Designing a minibinder against a Ranunculaceae glutaredoxin

The target is a glutaredoxin from Ranunculaceae, with this sequence: MLELYERRCPPGGKNSVIVYKTSGGNKKAIEDFNEIVFKFHLEQIEFTVRDIYEDLRFRNELAKVLGKKDVKAPVVSVKGRLIGGLDEVEKLSYEELAILFHGIPKKYKEESDD

The starting binder is: QEEVIKKIKEEFKKLDKEFEKIFENKKDDEYVKKTKENIKVAEEIIIERAKKNPKIAIKLLEELRQFFEESFKSLQ

Structure prediction before any mutation:
């Protein structure tokens, strides 16, 4: 098994949060994806969704990120680091998430004129 | 600010009614239970955000309302 946050940077991943999903996945895959993005919406983190069912380029990309051919979604990548699926995200405390997302733009920022 | 908080509460009341209607026959499903909890957590967080920045809270409200509507479709 990969040691925690192995660096396998997908295209555009160095400064971004990427969530891989599968729209053709089973119920659990869909539910896990929903849970992950709920957490990210609450943190107002800008993230990108890449659907491996709709786009084989994303499936091949994810295979490289995971280092294996049999890919399963959802998978989270943060700043070029592989985090994993919902189980891995849920193990992170709020403090650990804040550290992980440090430097990622919030989806909305306060306006300069208050 | 009080008007923004009132709007947030009204929107979550609507969302709760929609949720209860759609899932009255699936209350034992673990993800349905989790979704009910997430709706409550989302309302609490958005209200807290509205106390500091009502504009950001409204944007978050819009995002989470859309998220929950899509989530409800995936549960049906």
């Amino acid at each position: 098994m990969l040691e925690l946050y192995e660096r396998r940077c997908p295209p555009g991943g160095k400064n971004s949060v990427i969530v891989y999903k599968t729209s053709g996945g089973n119920k659990k895959a869909i539910e896990d994806f929903n849970e992950i993005v709920f957490k990210f919406h609450l943190e107002q983190i800008e993230f990108t969704v890449r659907d491996i069912y709709e786009d084989l380029r994303f499936r091949n990309e994810l295979a490289k990120v995971l280092g294996k051919k049999d890919v399963k979604a959802p998978v989270v990548s943060v700043k070029g680091r592989l985090i994993g699926g919902l189980d891995e995200v849920e193990k992170l405390s709020y403090e650990e998430l804040a550290i992980l997302f440090h430097g990622i733009p919030k989806k909305y920022k306060e306006e300069s004129d208050d | 600010q009080e008007e923004v908080i009132k709007k947030i509460k009204e929107e979550f009341k609507k969302l709760d009614k929609e949720f209860e209607k759609i899932f009255e026959n699936k209350k034992d499903d673990e993800y349905v239970k989790k979704t009910k909890e997430n709706i409550k957590v989302a309302e609490e967080i958005i209200i807290e955000r509205a106390k500091k920045n009502p504009k950001i809270a409204i944007k978050l409200l819009e995002e989470l309302r859309q998220f929950f509507e899509e989530s409800f479709k995936s549960l049906q």

All structures and outcomes here are a model's predictions, and none has been tested by experiment.

Candidate 1. Mutating K to E at position 34 and A to L at position 42, both in binder helix 2, gives a design predicted to bind much more weakly than the template, the best design so far and the basis of each candidate. Binder K34 lies against target E35, so glutamate there brings like charges together. The leucine extends alanine's contact with target F38 to target L42, but neighboring contacts disappear. Repulsion, crowding or both may be responsible.

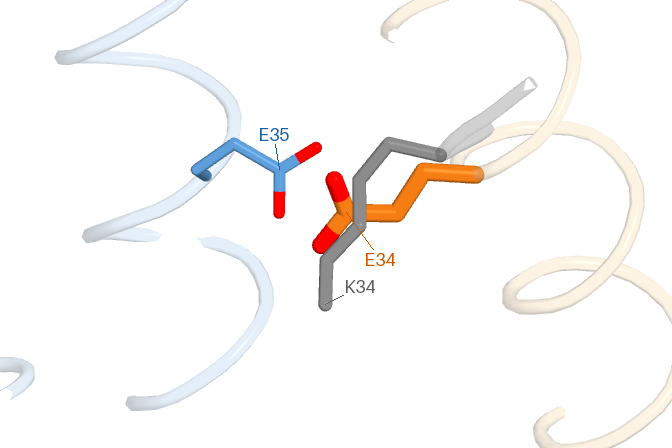
Binder K to E at position 34 beside target E35, with the old side chain in gray, the new one in orange and target residues in blue. The close-ups each come from a single predicted structure, whose polar contacts are dashed; the text goes by what most predictions agree on, which may be fewer bonds.

Candidate 2. With E to G at position 63 and F to M at position 67, in helix 3, the binder is less likely to bind, by the model. Glycine gives up the salt bridge to target K107 and generally makes a helix less stable. Methionine retains the phenylalanine's contacts with target V37, F38 and H41 but not with target N34. Both mutations thin the binding face, and their effects cannot be separated.

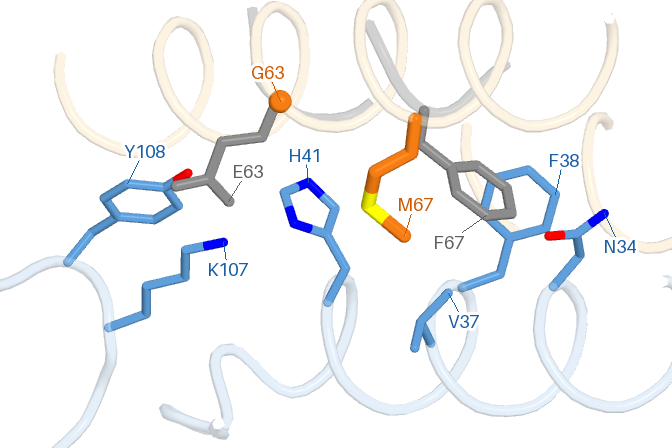
Binder E to G at position 63 and F to M at position 67, with target N34, V37, F38, H41, K107 and Y108.

Candidate 3. Y to H at position 31 in helix 2, together with E to F at position 63, makes predicted binding far weaker. The histidine stays against target E31 and adds a hydrogen bond to it. The phenylalanine, however, finds no lasting partner in place of target K107, and binder D29 loses its salt bridge to target K27. The new bond apparently cannot offset these losses.

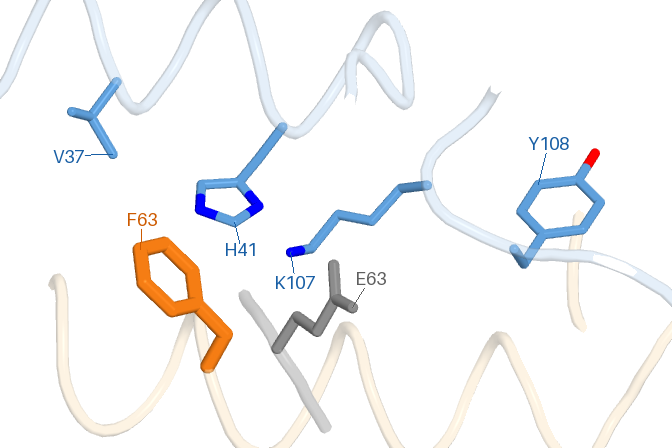
Binder E to F at position 63, with target V37, H41, K107 and Y108.

Candidate 4. The mutations are E to H at position 63 and F to N at position 68, in helix 3, and the model rates binding much less likely. The binder docks differently, with its H63 meeting target F38 and F47 and hydrogen bonding to target H41. Binder F68 rests against target F38 in the template, whereas the small, polar asparagine makes no stable contact. Losing this aromatic pairing may help unseat the helix.

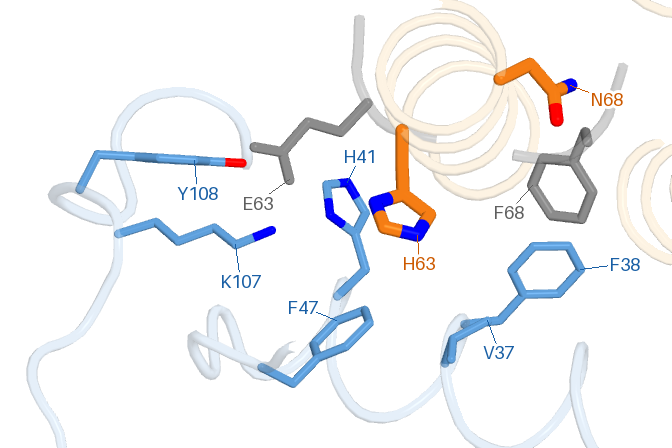
Binder E to H at position 63 and F to N at position 68, with target V37, F38, H41, F47, K107 and Y108.

Candidate 5. N to A at position 53, in a binder loop, and E to K at position 63 leave predicted binding about the same. The asparagine only grazes target E110, so alanine loses little. The lysine leans on target H41 and puts a positive charge near target K107, while binder Y31 gains hydrogen bonds to target E35. Tolerance of this charge reversal suggests that the salt bridge at position 63 is dispensable, or can be compensated.

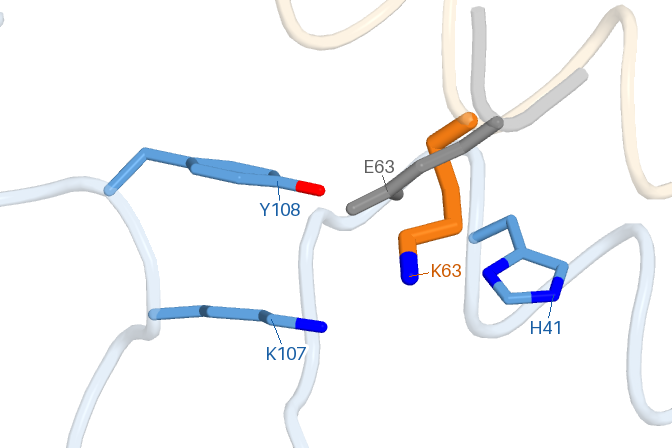
Binder E to K at position 63, with target H41, K107 and Y108.

Candidate 6. Combining R to F at position 49 in helix 2 with E to W at position 63 yields a binder predicted to hold far more weakly. Phenylalanine touches target Q44 but cannot reproduce arginine's hydrogen bonds to that residue and the backbone of target L42. Tryptophan settles against target H41, which binder L64 and F67 no longer reach. The bulky ring may displace useful packing.

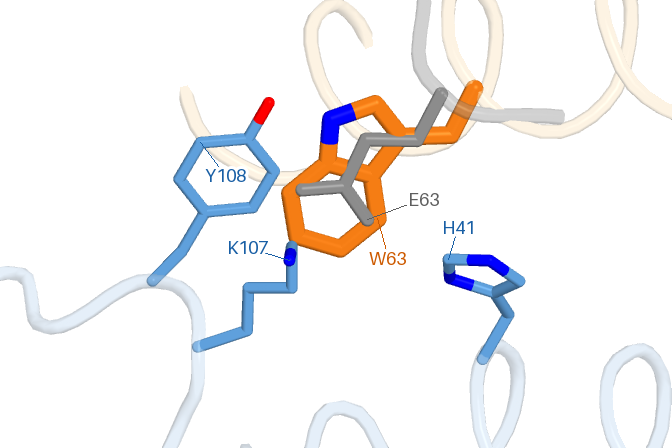
Binder E to W at position 63, with target H41, K107 and Y108.

Candidate 7. After K to Q at position 34 and I to N at position 45, both in helix 2, the design is about as likely to bind, by the model. Glutamine only brushes target E35, and asparagine keeps isoleucine's contact with target L42. A positive charge at binder position 34 therefore seems optional, and unlike the glutamate of candidate 1, a neutral amide brings no repulsion.

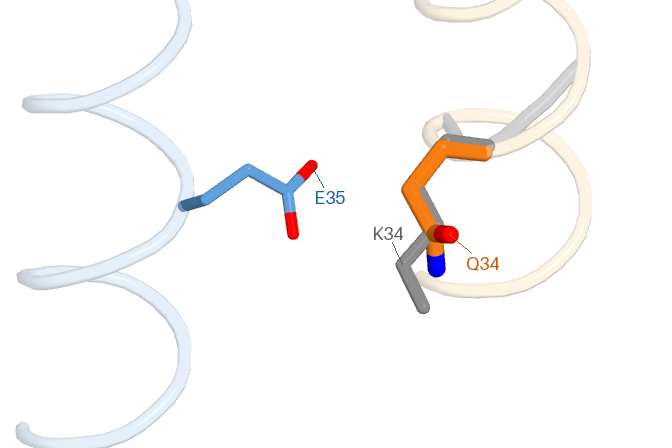
Binder K to Q at position 34, beside target E35.

Candidate 8. N to F at position 38 in helix 2 and K to Q at position 59 in helix 3 make no real difference to predicted binding. The new ring lies against target E35 and F38 but forfeits asparagine's hydrogen bond to E35. Glutamine exchanges lysine's contact with target Y108 for a hydrogen bond to the backbone of target K107. The gains and losses may roughly cancel.

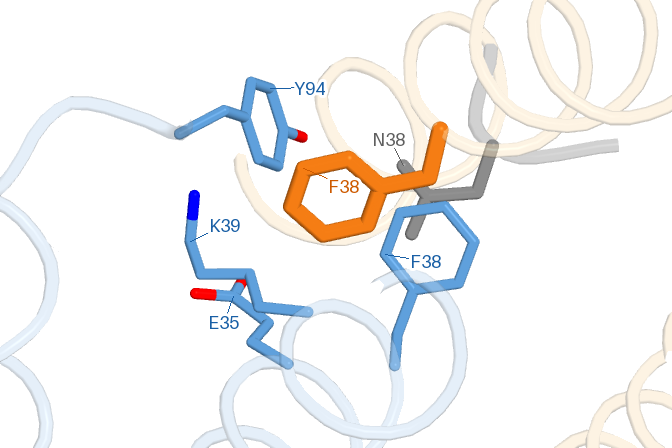
Binder N to F at position 38, with target E35, F38, K39 and Y94.

Candidate 9. With R to Q at position 49 and S to V at position 71 in helix 3, the design is predicted to bind more tightly. Glutamine keeps the hydrogen bond to target Q44, though not the one to the backbone of target L42. Valine sits firmly against target N34, which serine hardly reaches, and binder Y31 gains contact with N34 and a hydrogen bond to target E35. A closer fit around N34 is a plausible cause, but neither mutation is tested alone. Both pass into the new template.

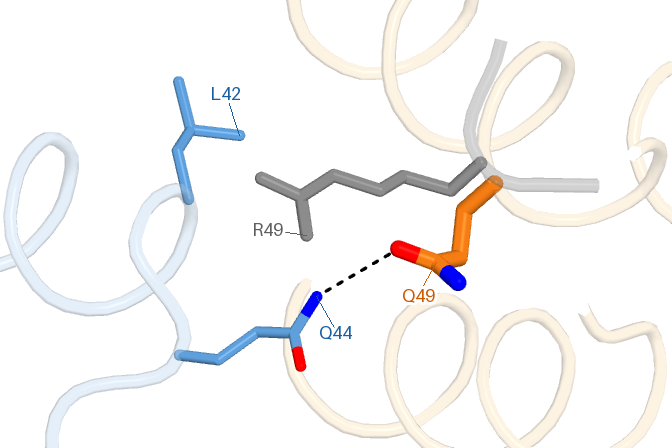
Binder R to Q at position 49, with target L42 and Q44.

Candidate 10. Changing E to D at position 63 and F to H at position 67 leaves the modelled likelihood of binding essentially level. In the current template, binder E63 bridges to target K107 and hydrogen bonds to target H41 and Y108. The shorter aspartate retains K107 and Y108 but loses H41. Histidine covers target N34, V37, F38 and H41 just as phenylalanine does, suggesting that a flat ring matters more at position 67 than strong hydrophobicity.

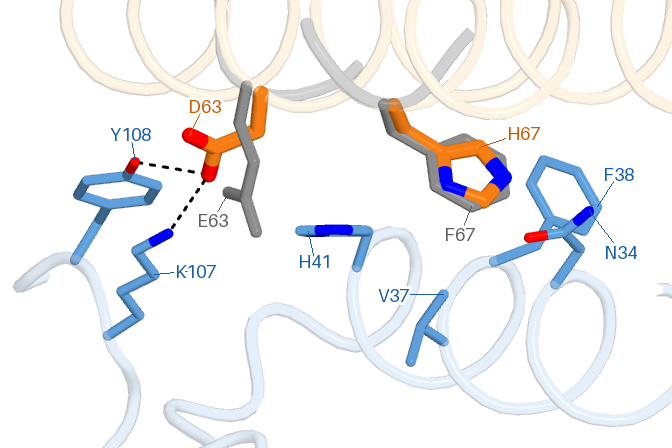
Binder E to D at position 63 and F to H at position 67, with target N34, V37, F38, H41, K107 and Y108.

Candidate 11. N to M at position 38 and L to W at position 60, in helix 3, weaken predicted binding. Methionine touches target E35 and F38 without asparagine's hydrogen bond. Tryptophan goes well beyond leucine's glancing contacts, meeting target H41, L42, Q44 and Y108 and bonding to the H41 backbone. Yet binder Y31 loses its contact with target N34 and its bond to E35, and binder L64 leaves F38. The local gain may come at the expense of fit elsewhere.

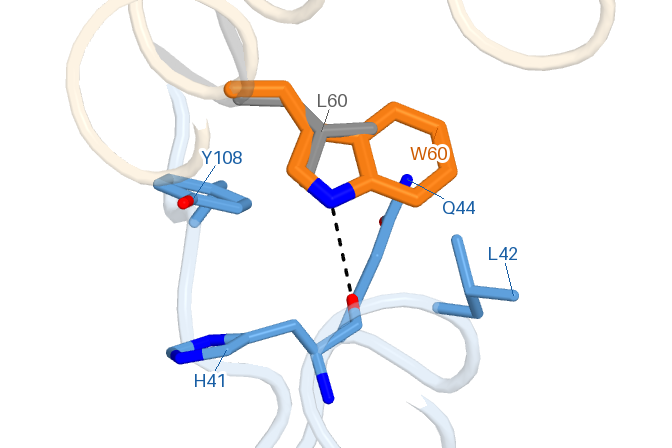
Binder L to W at position 60, with target H41, L42, Q44 and Y108.

Candidate 12. A design carrying I to K at position 56 and S to Q at position 74, both in helix 3, is predicted to bind about as tightly as the template. Isoleucine lies along target Y108, K109 and E110. Lysine keeps Y108 and turns toward target Q44, which gains a hydrogen bond with the binder backbone but loses the one from binder Q49. Glutamine preserves serine's bond to target N34. These peripheral positions appear adaptable.

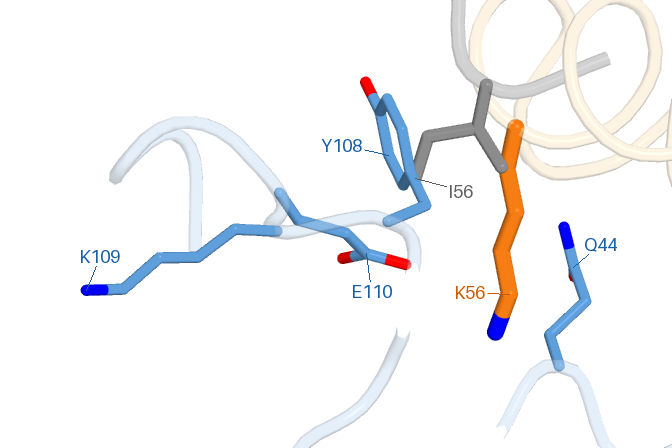
Binder I to K at position 56, with target Q44, Y108, K109 and E110.

Candidate 13. V to P at position 41 and A to N at position 42, in helix 2, leave the binder far less likely to bind, by the model. Proline, like valine, scarcely meets the target, but it tends to disrupt a helix. Asparagine replaces alanine's close fit against target F38 with faint contacts, and hydrogen bonds to target E35, H41 and Q44 are lost elsewhere. Distortion could explain this, as could a need for a small residue at position 42, consistent with candidate 1.

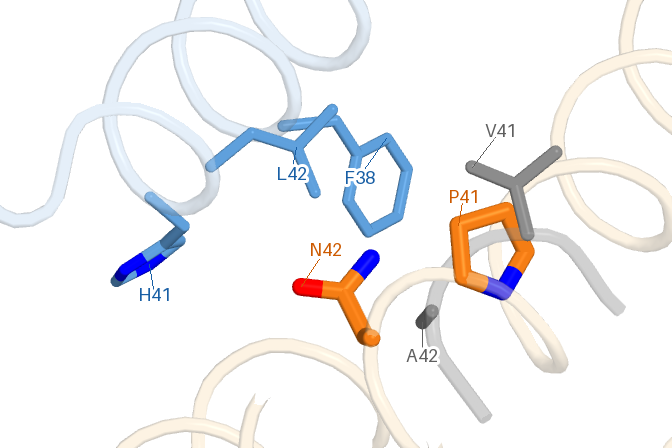
Binder V to P at position 41 and A to N at position 42, with target F38, H41 and L42.

Candidate 14. When I to T at position 56 accompanies E to Y at position 63, the model expects weaker binding. Threonine stays against target Y108 and hydrogen bonds to target E110. Tyrosine touches target K107 and Y108 but loses glutamate's salt bridge and hydrogen bonds. Every aromatic residue tried at position 63 has accompanied a decline, which suggests a poor site for a ring, although each came with another mutation.

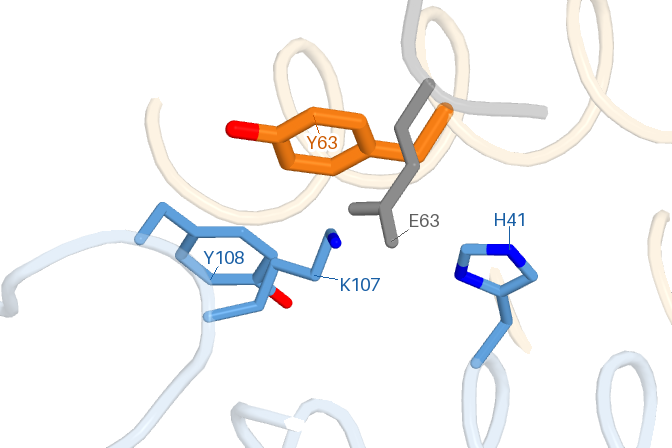
Binder E to Y at position 63, with target H41, K107 and Y108.

Candidate 15. Q to S at position 1, the binder's N terminus, and L to F at position 60 make binding more likely, by the model. Neither residue at position 1 engages the target. Phenylalanine fits against target H41, L42 and Q44, where leucine makes little contact, while binder K34 gains a salt bridge to target E35 and binder Y31 bonds to the E35 backbone. Position 60 is the likelier source of the gain, its ring perhaps filling the space with less disturbance than tryptophan. Both mutations join the template.

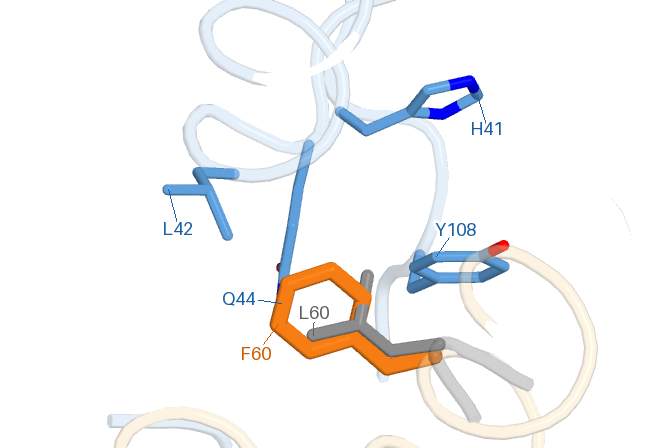
Binder L to F at position 60, with target H41, L42, Q44 and Y108.

Candidate 16. Y to W at position 31 and N to V at position 38 give much weaker predicted binding. Tryptophan keeps tyrosine's contact with target E31 but loses target N34 and the hydrogen bonds to target E35. Valine still meets target F38 but cannot bond to E35 either. Since candidate 8 tolerates losing the bond from position 38, the tyrosine, or the combined loss, probably matters more.

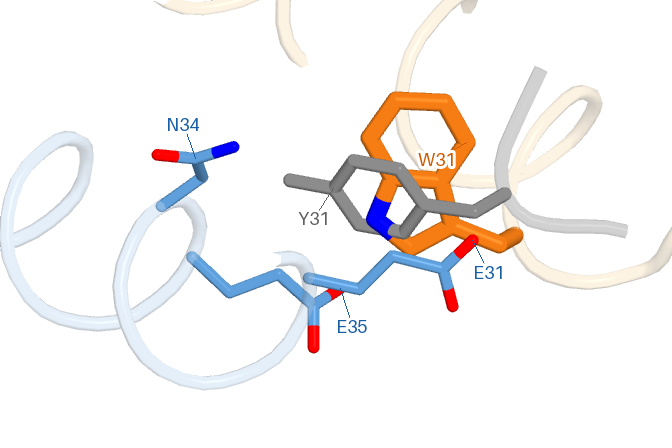
Binder Y to W at position 31, with target E31, N34 and E35.

Candidate 17. With K to G at position 55 and F to Y at position 68, both in helix 3, the design is less likely to bind, by the model. Position 55 has no lasting target contact before or after, and tyrosine meets target F38 as phenylalanine does. Farther away, binder Y31 loses its hold on target N34 and E35. The mutated residues' contacts do not explain the decline, though glycine may loosen the helix or the added hydroxyl may fit poorly.

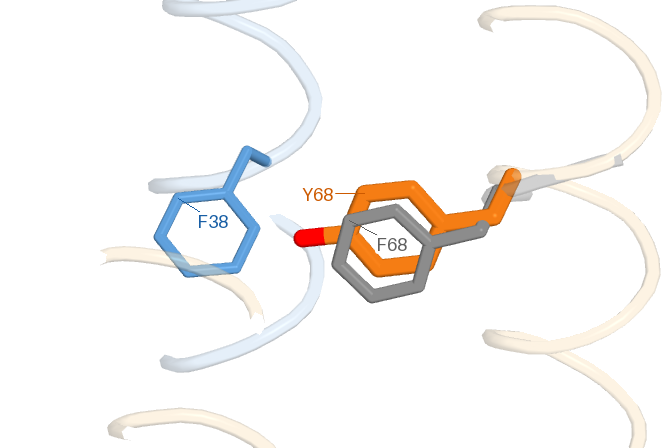
Binder F to Y at position 68, beside target F38.

The best design overall is candidate 15, which carries Q to S at position 1, R to Q at position 49, L to F at position 60 and S to V at position 71. It is predicted to bind far more tightly than the starting design, and the model is confident of its interface. Its sequence is: SEEVIKKIKEEFKKLDKEFEKIFENKKDDEYVKKTKENIKVAEEIIIEQAKKNPKIAIKFLEELRQFFEEVFKSLQ

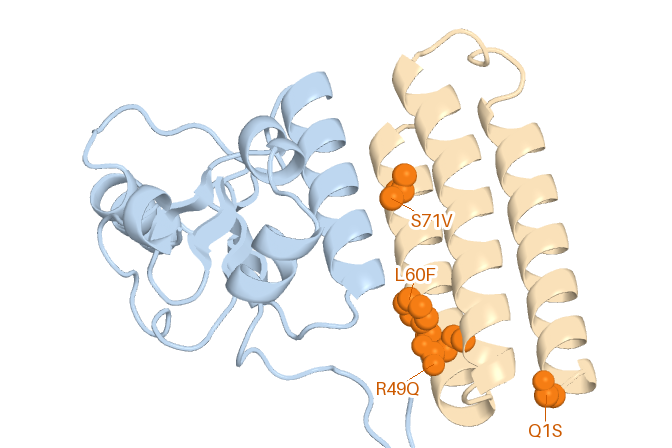
The final complex, with the target in pale blue, the binder in pale orange and side chains that differ from the start as orange spheres.

The predictions favor a binder that covers target V37, F38, H41 and L42 with well-fitted, mostly nonpolar side chains. On the binder, this means phenylalanine at positions 60 and 68, a flat ring at 67, leucine at 64 and a small alanine at 42, with valine at 71 against target N34.

Around this core, the predictions favor polar partners. Binder Y31, K34 and N38 engage target E35, binder Q49 bonds to target Q44, and binder E63 reaches target H41, K107 and Y108. Aspartate or lysine is also tolerated at position 63, and positions 45, 56, 59 and 74 allow some variation.

The predictions disfavor an acid at binder position 34, larger residues at 42, aromatic residues at 63, replacement of Y31 or F68, and glycine or proline within the helices. Because mutations came in pairs, each of these preferences is an inference, best supported where several candidates agree.